# Designing a minibinder against a bacterial DUF1203 domain-containing protein

Target sequence: MEQENKMLRSKKLKPERNTPMTGYRIVAVSDELSERVRTTLKSPQYGHPAFIEIANGCGPCRSCLRKFEEGKEERVLFTYNPFEGISDLPAPGPIFVHREDCKKYEGETFPEELRDLLLVLDGHKKDGMLTRREQIEDGGVDERIQQMLKDPDIEYIQVRNGQAGCFITRIERTANDN

Starting binder: MTKKEKARKKLRKNIRKYIKEFEIFFKGDKLYTPSSATWYVLSRIFESFNVGLPRKEIVKEAKKIVKEILK

Predicted starting complex, target first:
């Protein structure tokens, strides 16, 4: 309470209340892409073999944005590039989806199960250039997302594992801003 | 064997495993380079388990083994 009130009386926080703030949405890996990789066992973008494995570690499913139950759930490992439409793409990284069907994450806030990960938020221009990088050490990920999206140079945010560097999900503004 | 010695052995085993995955994905591709392989291996290691070793040691070992295999 008192710490929140001290933070909120900063002049930097007041413009956030008075500025048209767009909501944001989490853009998880689509159900269509997930179904394709489960069905074909090939990377949809590259045609590389996908691998089925028993889950281990903390890497989440990129469709439902939930952690796997270690040692019990199967996941599909495949190569994926989150930079759509750019020539000379960076190296694709491995990502996971559940082997079994799951629902694409559709929540309006940051996925609860991922809040304990060491996270990095990368702000990208439309052409994919990284303009801003923020580490999340201590909660407040929703507030940090909203603050980053006030910067007009940031077209979208990519969320990455801060330890591993793997792509987790994408964040966009909702279209209801003036 | 100490906990750290067990961790190093497991680390090296997994580095070699992940280099084989990388080769399956990228052999014949312009991205088939030691730099890309190192990045792939480290991504897989850090996402797949807690190694129990300092990050600098993990990175050094991955670079060493990648160079050994992809020369």
């Amino acid at each position: 309470m008192e710490q929140e009130n001290k933070m909120l009386r900063s002049k930097k926080l007041k413009p956030e209340r008075n500025t048209p703030m767009t909501g944001y949405r989490i853009v998880a890996v689509s159900d269509e892409l997930s179904e394709r990789v489960r069905t074909t066992l090939k990377s949809p973008q590259y045609g590389h073999p996908a691998f089925i494995e028993i889950a281990n570690g903390c890497g989440p499913c990129r469709s439902c944005l939930r952690k796997f139950e270690e040692g019990k759930e199967e996941r599909v490992l495949f190569t994926y590039n989150p930079f759509e439409g750019i020539s000379d793409l960076p190296a694709p990284g491995p990502i996971f989806v559940h082997r079994e069907d799951c629902k694409k994450y559709e929540g309006e806030t940051f996925p609860e199960e991922l809040r304990d990960l060491l996270l990095v938020l990368d702000g990208h221009k439309k052409d994919g250039m990284l303009t801003r990088r923020e580490q999340i050490e201590d909660g407040g990920v929703d507030e940090r997302i909203q603050q980053m999206l006030k910067d007009p140079d940031i077209e979208y945010i990519q969320v990455r594992n801060g330890q591993a560097g793997c792509f987790i999900t994408r964040i966009e503004r909702t279209a209801n801003d003036n | 064997m100490t906990k750290k010695e067990k961790a190093r052995k497991k680390l090296r085993k997994n580095i070699r495993k992940y280099i084989k995955e990388f080769e399956i994905f990228f052999k014949g591709d312009k991205l088939y380079t030691p730099s890309s392989a190192t990045w792939y291996v480290l991504s897989r290691i850090f996402e797949s388990f807690n190694v129990g070793l300092p990050r600098k040691e993990i990175v050094k070992e991955a670079k060493k083994i990648v160079k050994e295999i992809l020369k």

Every structure and binding effect described here is predicted by computation rather than measured.

## Round 1: E47Q

Glu47, on the binder's second helix, forms a salt bridge with target Arg62 and rests against Gly59, Phe96 and Cys166. The predicted effect of E47Q is positive, and this variant becomes the template, the design on which further replacements are made.

Gln47 holds target Arg62 through a hydrogen bond, keeps the Phe96 and Cys166 contacts, and adds hydrogen bonds to the backbones of Gly59 and Pro94. An amide can donate to a backbone carbonyl where a carboxylate cannot, which probably outweighs the lost charge pairing.

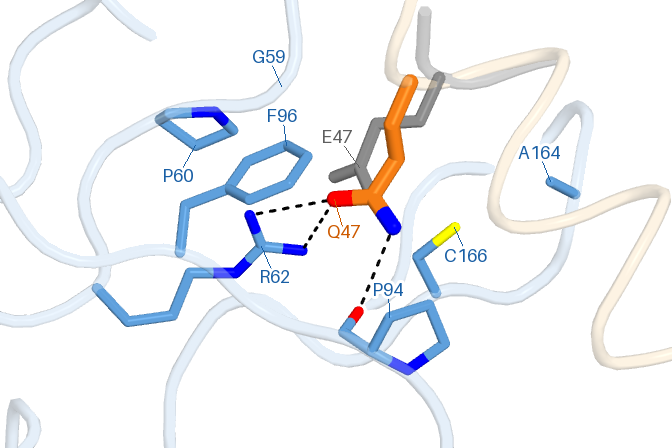
E47Q near target Arg62, Pro94 and Phe96, with the old side chain gray, the new one orange and target residues blue. Dashes in these pictures mark polar contacts in a single prediction; the description keeps to bonds found in a majority of the models.

## Round 2: F25E and R55A

Binder Phe25, on the first helix, lies against target His48, Pro49, Phe51 and Thr79, while Arg55 on the third hydrogen-bonds to the backbone of target Gln163. Together the replacements have a strongly negative predicted effect.

No reliable binding pose emerges. Putting a charge into a largely nonpolar patch is a likely cause, though losing the arginine may contribute.

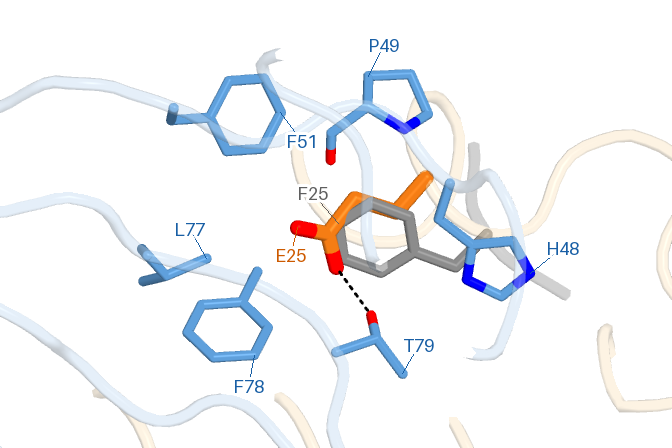
F25E among target His48, Pro49, Phe51 and Thr79.

## Round 3: R44F

On the binder's second helix, Arg44 pairs with target Glu53 and leans on Leu77 and Pro94, close to the target's like-charged Arg75. For R44F alone, the predicted effect is large and negative.

The binder can no longer be placed with confidence. Phenylalanine offers nonpolar surface but no salt bridge, so arginine's charge and flexible reach seem worth the proximity to another positive group.

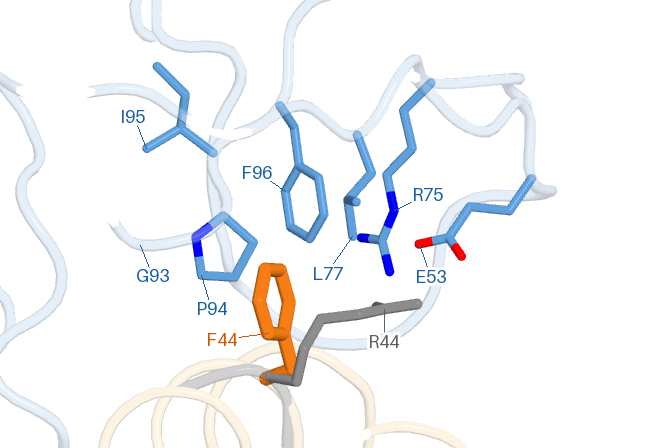
R44F laid onto the template's pose, near target Glu53, Arg75, Leu77 and Pro94.

## Round 4: R44I and S48W

Here binder Arg44, the partner of target Glu53, changes along with Ser48, whose backbone hydrogen-bonds to that of target Gly57. The prediction is again strongly negative.

The pose is too uncertain to show new contacts. Losing the salt bridge could be enough, and tryptophan may also crowd the target loop.

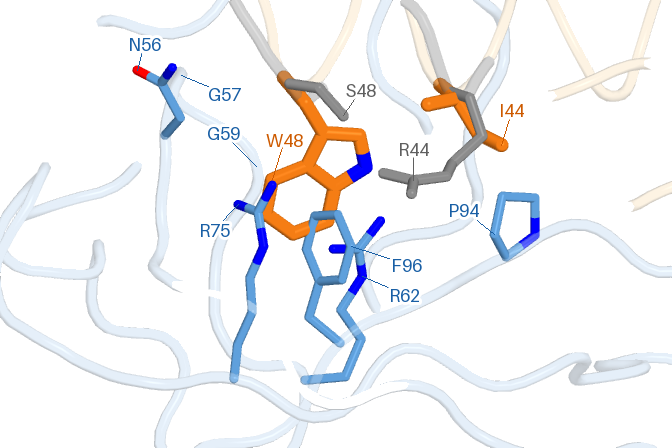
R44I and S48W laid onto the template's pose, with target Gly57, Arg75 and Phe96.

## Round 5: L31Y and K56R

Leu31, in a binder loop, touches target Ala91, whereas Lys56 on the binder's third helix has no steady partner. The predicted effect is strongly positive, and both replacements join Gln47 in the template.

Tyr31 spreads across target Asp88, Ala91 and Pro92 and hydrogen-bonds to the Asp88 backbone. Binder Arg56 still makes no lasting contact. The tyrosine's broad ring and hydroxyl are thus the likelier explanation, although neither replacement is tested alone.

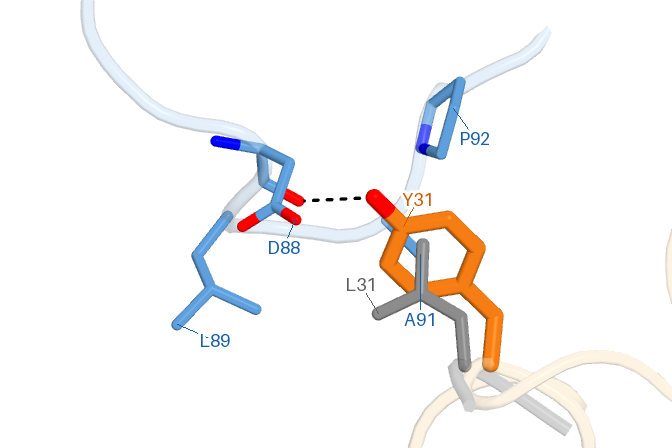
L31Y beside target Asp88, Leu89, Ala91 and Pro92.

## Round 6: S36D and F46Y

Both positions lie on the binder's second helix, where Ser36 grazes target Ala91 and Phe46 sits against target Gln163 and Ala164. This pair has a positive predicted effect and is carried into the template.

Asp36 and Tyr46 touch the same residues as their predecessors, so the contacts do not explain the gain or show which replacement supplies it.

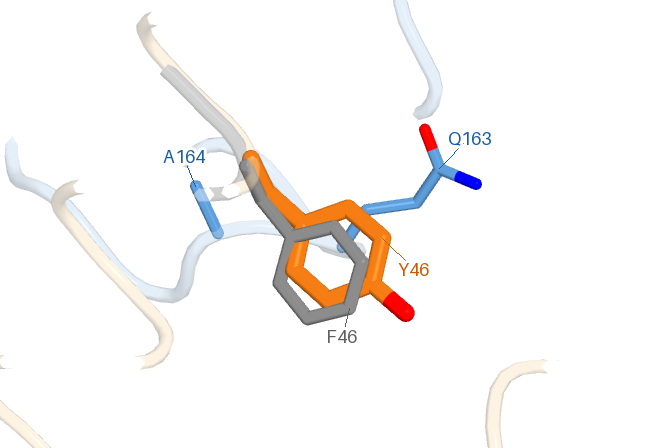
F46Y next to target Gln163 and Ala164.

## Round 7: E21N and R55Q

Binder Glu21, on the first helix, sits near the like-charged target Glu53, and binder Arg55 bonds to the backbone of target Gln163. Making both neutral amides has a strongly negative predicted effect.

Asn21 settles against target Phe51, while Gln55 only brushes Gln163. Binder Trp39 gains contacts, but Ile24 loses target Phe51 and Phe25 loses target Thr79. The missing hydrogen bond and looser first helix may outweigh any relief of repulsion.

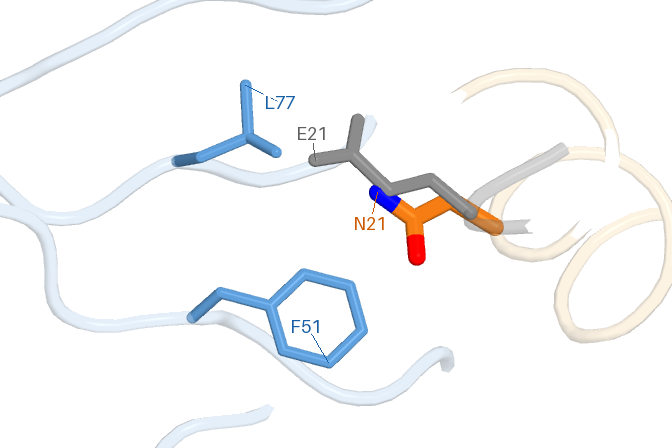
E21N with target Phe51 and Leu77.

## Round 8: D36G and Q47E

Binder Asp36 only skims target Ala91, while Gln47 hydrogen-bonds to target Arg62 and, in this template, the backbones of Cys58, Gly59 and Pro94. The predicted effect is negative by a wide margin.

Glu47 regains its salt bridge but loses the bonds to target Cys58 and Pro94, and Gly36 has no steady contact. This agrees with the preference for an amide in round 1, though glycine may also destabilize the helix.

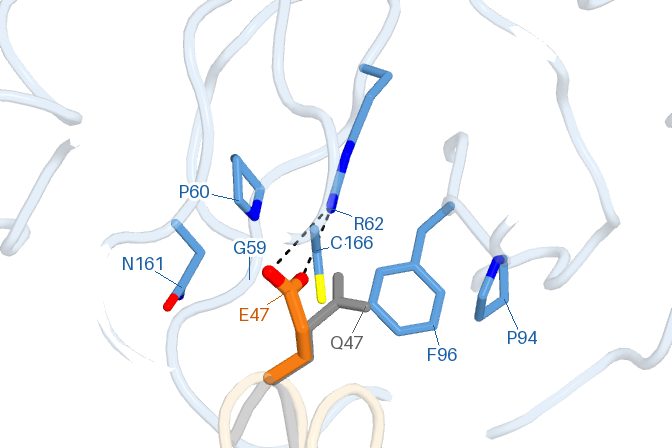
Q47E amid target Gly59, Arg62, Pro94 and Phe96.

## Round 9: E21L and Q47I

Nonpolar side chains replace binder Glu21, near target Glu53, and binder Gln47, with its bonds to target Arg62 and the surrounding backbone. A large negative effect is predicted.

The complex has no dependable pose. Isoleucine cannot reproduce glutamine's side-chain hydrogen bonds, a plausible cost that cannot be separated from the leucine's effect.

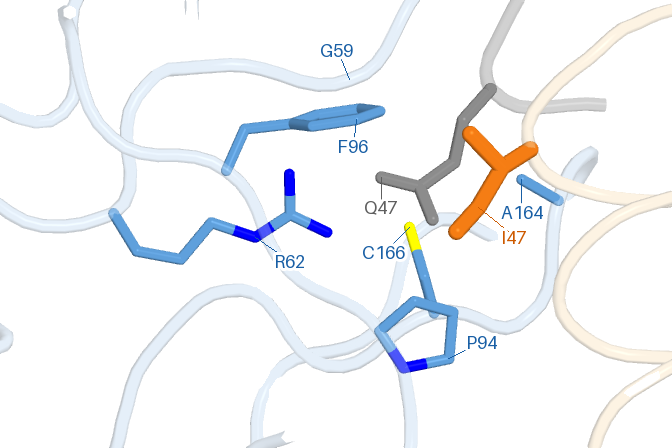
Q47I with target Arg62, Pro94, Phe96 and Cys166.

## Round 10: F25L and K30W

Binder Phe25 covers the patch around target Phe51 and bonds through its backbone to His48, while Lys30 in the binder loop forms a salt bridge with target Asp88. The prediction comes out strongly negative.

Leu25 keeps target Pro49 and Phe51 but loses His48 and Thr79, and Trp30 finds no stable partner. Despite some new contacts nearby, binder Ile24 and Tyr31 also lose packing. Leucine may be too small for this patch, and the lysine may help seat the loop.

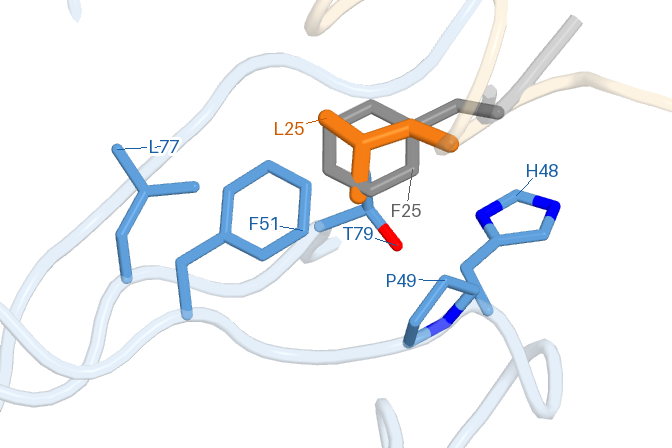
F25L against target His48, Pro49, Phe51 and Thr79.

## Round 11: Y31H and D36E

In the current template, Tyr31 lies along target Pro90, Ala91 and Pro92 and bonds to the Leu89 backbone, while binder Asp36 lightly touches Ala91. These replacements carry a large negative predicted effect.

His31 makes no steady contact, Glu36 remains marginal, and binder Lys30 loses its salt bridge, although binder Tyr32 picks up target Ala91. Histidine probably lacks the reach to hold this target loop as tyrosine does.

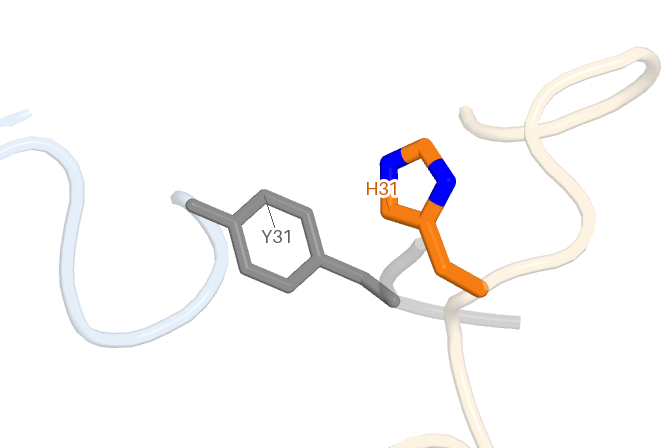
Y31H, with the old binder laid onto the new pose and no target residue close enough to draw.

## Round 12: E21K and I24M

On the binder's first helix, Glu21 lies near target Glu53, and Ile24 nestles against target Pro49 and Phe51. The pair's predicted effect is sharply negative.

Lys21 rests on target Phe51 without forming a salt bridge to Glu53, and Met24 scarcely reaches Phe51. Lost isoleucine packing is a reasonable explanation, which a new bond from binder Trp39 to the target's Ala164 backbone apparently cannot offset.

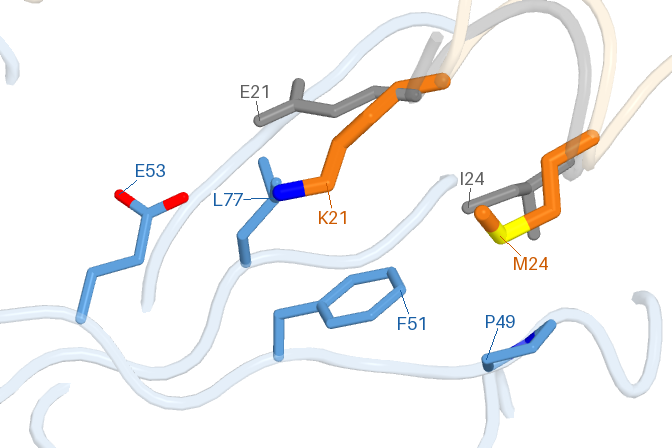
E21K and I24M near target Pro49, Phe51 and Glu53.

## Round 13: S48V and F49I

Binder Ser48 makes a backbone hydrogen bond with target Gly57, which binder Phe49, in the following loop, just touches. The predicted effect is heavily negative.

No trustworthy pose is obtained. Valine, like tryptophan earlier, may be too bulky for such a close backbone approach, but neither is tried without a second replacement.

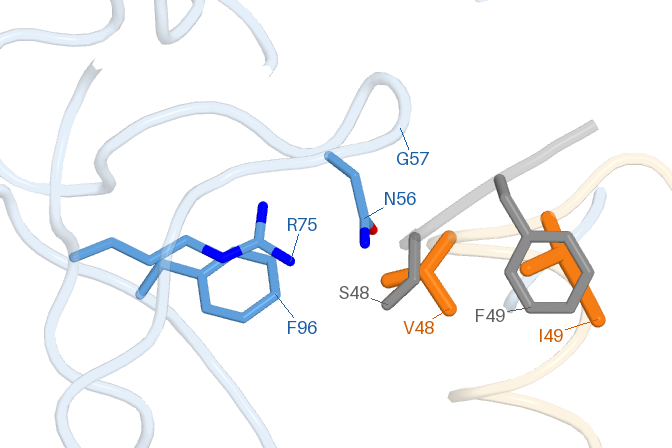
S48V and F49I beside target Asn56, Gly57, Arg75 and Phe96.

## Round 14: Y31D and S43A

Binder Tyr31 engages the target loop from Leu89 to Pro92, and Ser43 on the binder's second helix touches target Pro94. Here too the predicted effect is strongly negative.

Ala43 preserves its contact, but Asp31 has no steady partner. Binder Lys30 loses target Asp88, and Gln47 loses its bond to target Cys58. Aspartate probably cannot replace the ring's packing, and target Asp88 may repel it.

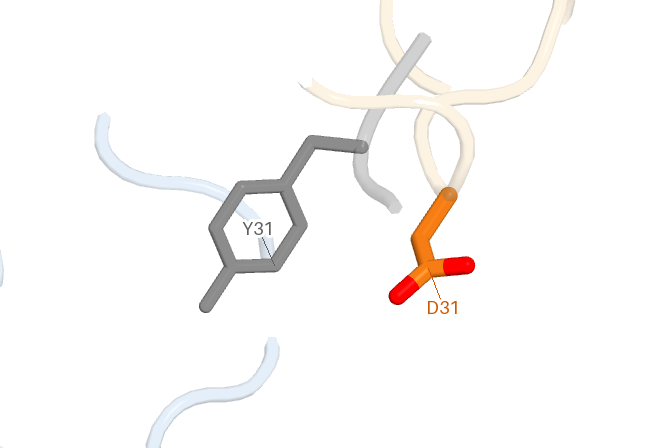
Y31D, with the old binder overlaid on the new pose and no target residue within drawing distance.

## Round 15: F26H

Phe26, on the binder's first helix, contacts both His48 and Pro92 of the target. On its own, F26H has a large negative predicted effect.

The binder's placement becomes uncertain. A smaller, more polar ring presumably makes a poorer bridge between these two target loops.

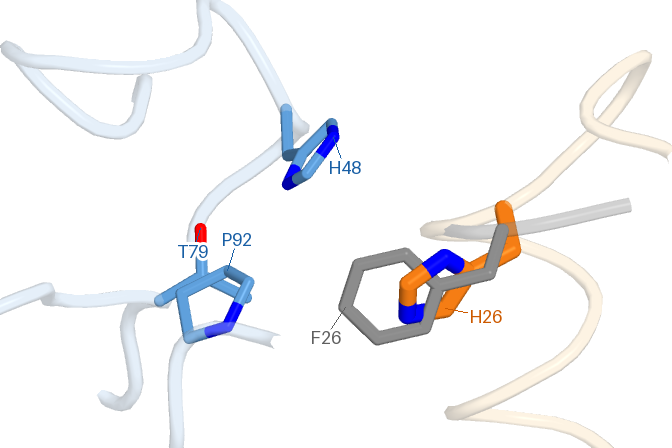
F26H laid onto the template's pose, near target His48, Thr79 and Pro92.

## What this target wants from a binder

The best design is the template from round 6, carrying L31Y, S36D, F46Y, E47Q and K56R. Its predicted improvement over the start is large, and its interface is modelled with confidence.

Final sequence: MTKKEKARKKLRKNIRKYIKEFEIFFKGDKYYTPSDATWYVLSRIYQSFNVGLPRREIVKEAKKIVKEILK

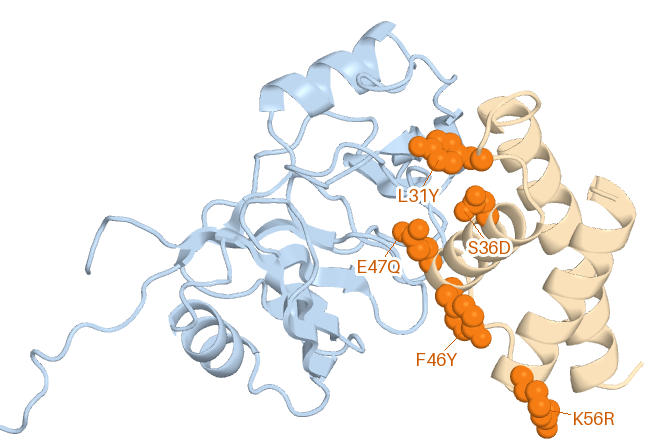
The final complex, with the target pale blue, the binder pale orange and side chains that differ from the start as orange spheres.

On the binder's first helix, the predictions favor nonpolar packing, with Ile24 and Phe25 over target Pro49 and Phe51, and Phe26 against target His48 and Pro92. In the binder loop, they favor Lys30 opposite target Asp88 and a tyrosine at 31 that both packs and hydrogen-bonds to backbone.

On the second helix, the favored residues are Arg44, paired with target Glu53, and Gln47, whose amide reaches target Arg62 and the Pro94 backbone. Along with Phe26, these have the support of single replacements. Paired replacements suggest keeping a small residue at binder position 48 and Arg55 near target Gln163, while Asp36 and Tyr46 are favored together for no evident reason.

The predictions argue against shrinking or charging the binder's rings at 25, 26 and 31, and against trading its polar contacts for nonpolar bulk. Removing the apparent repulsion at binder Glu21 brings no predicted gain in any combination tried, although that position is never changed alone.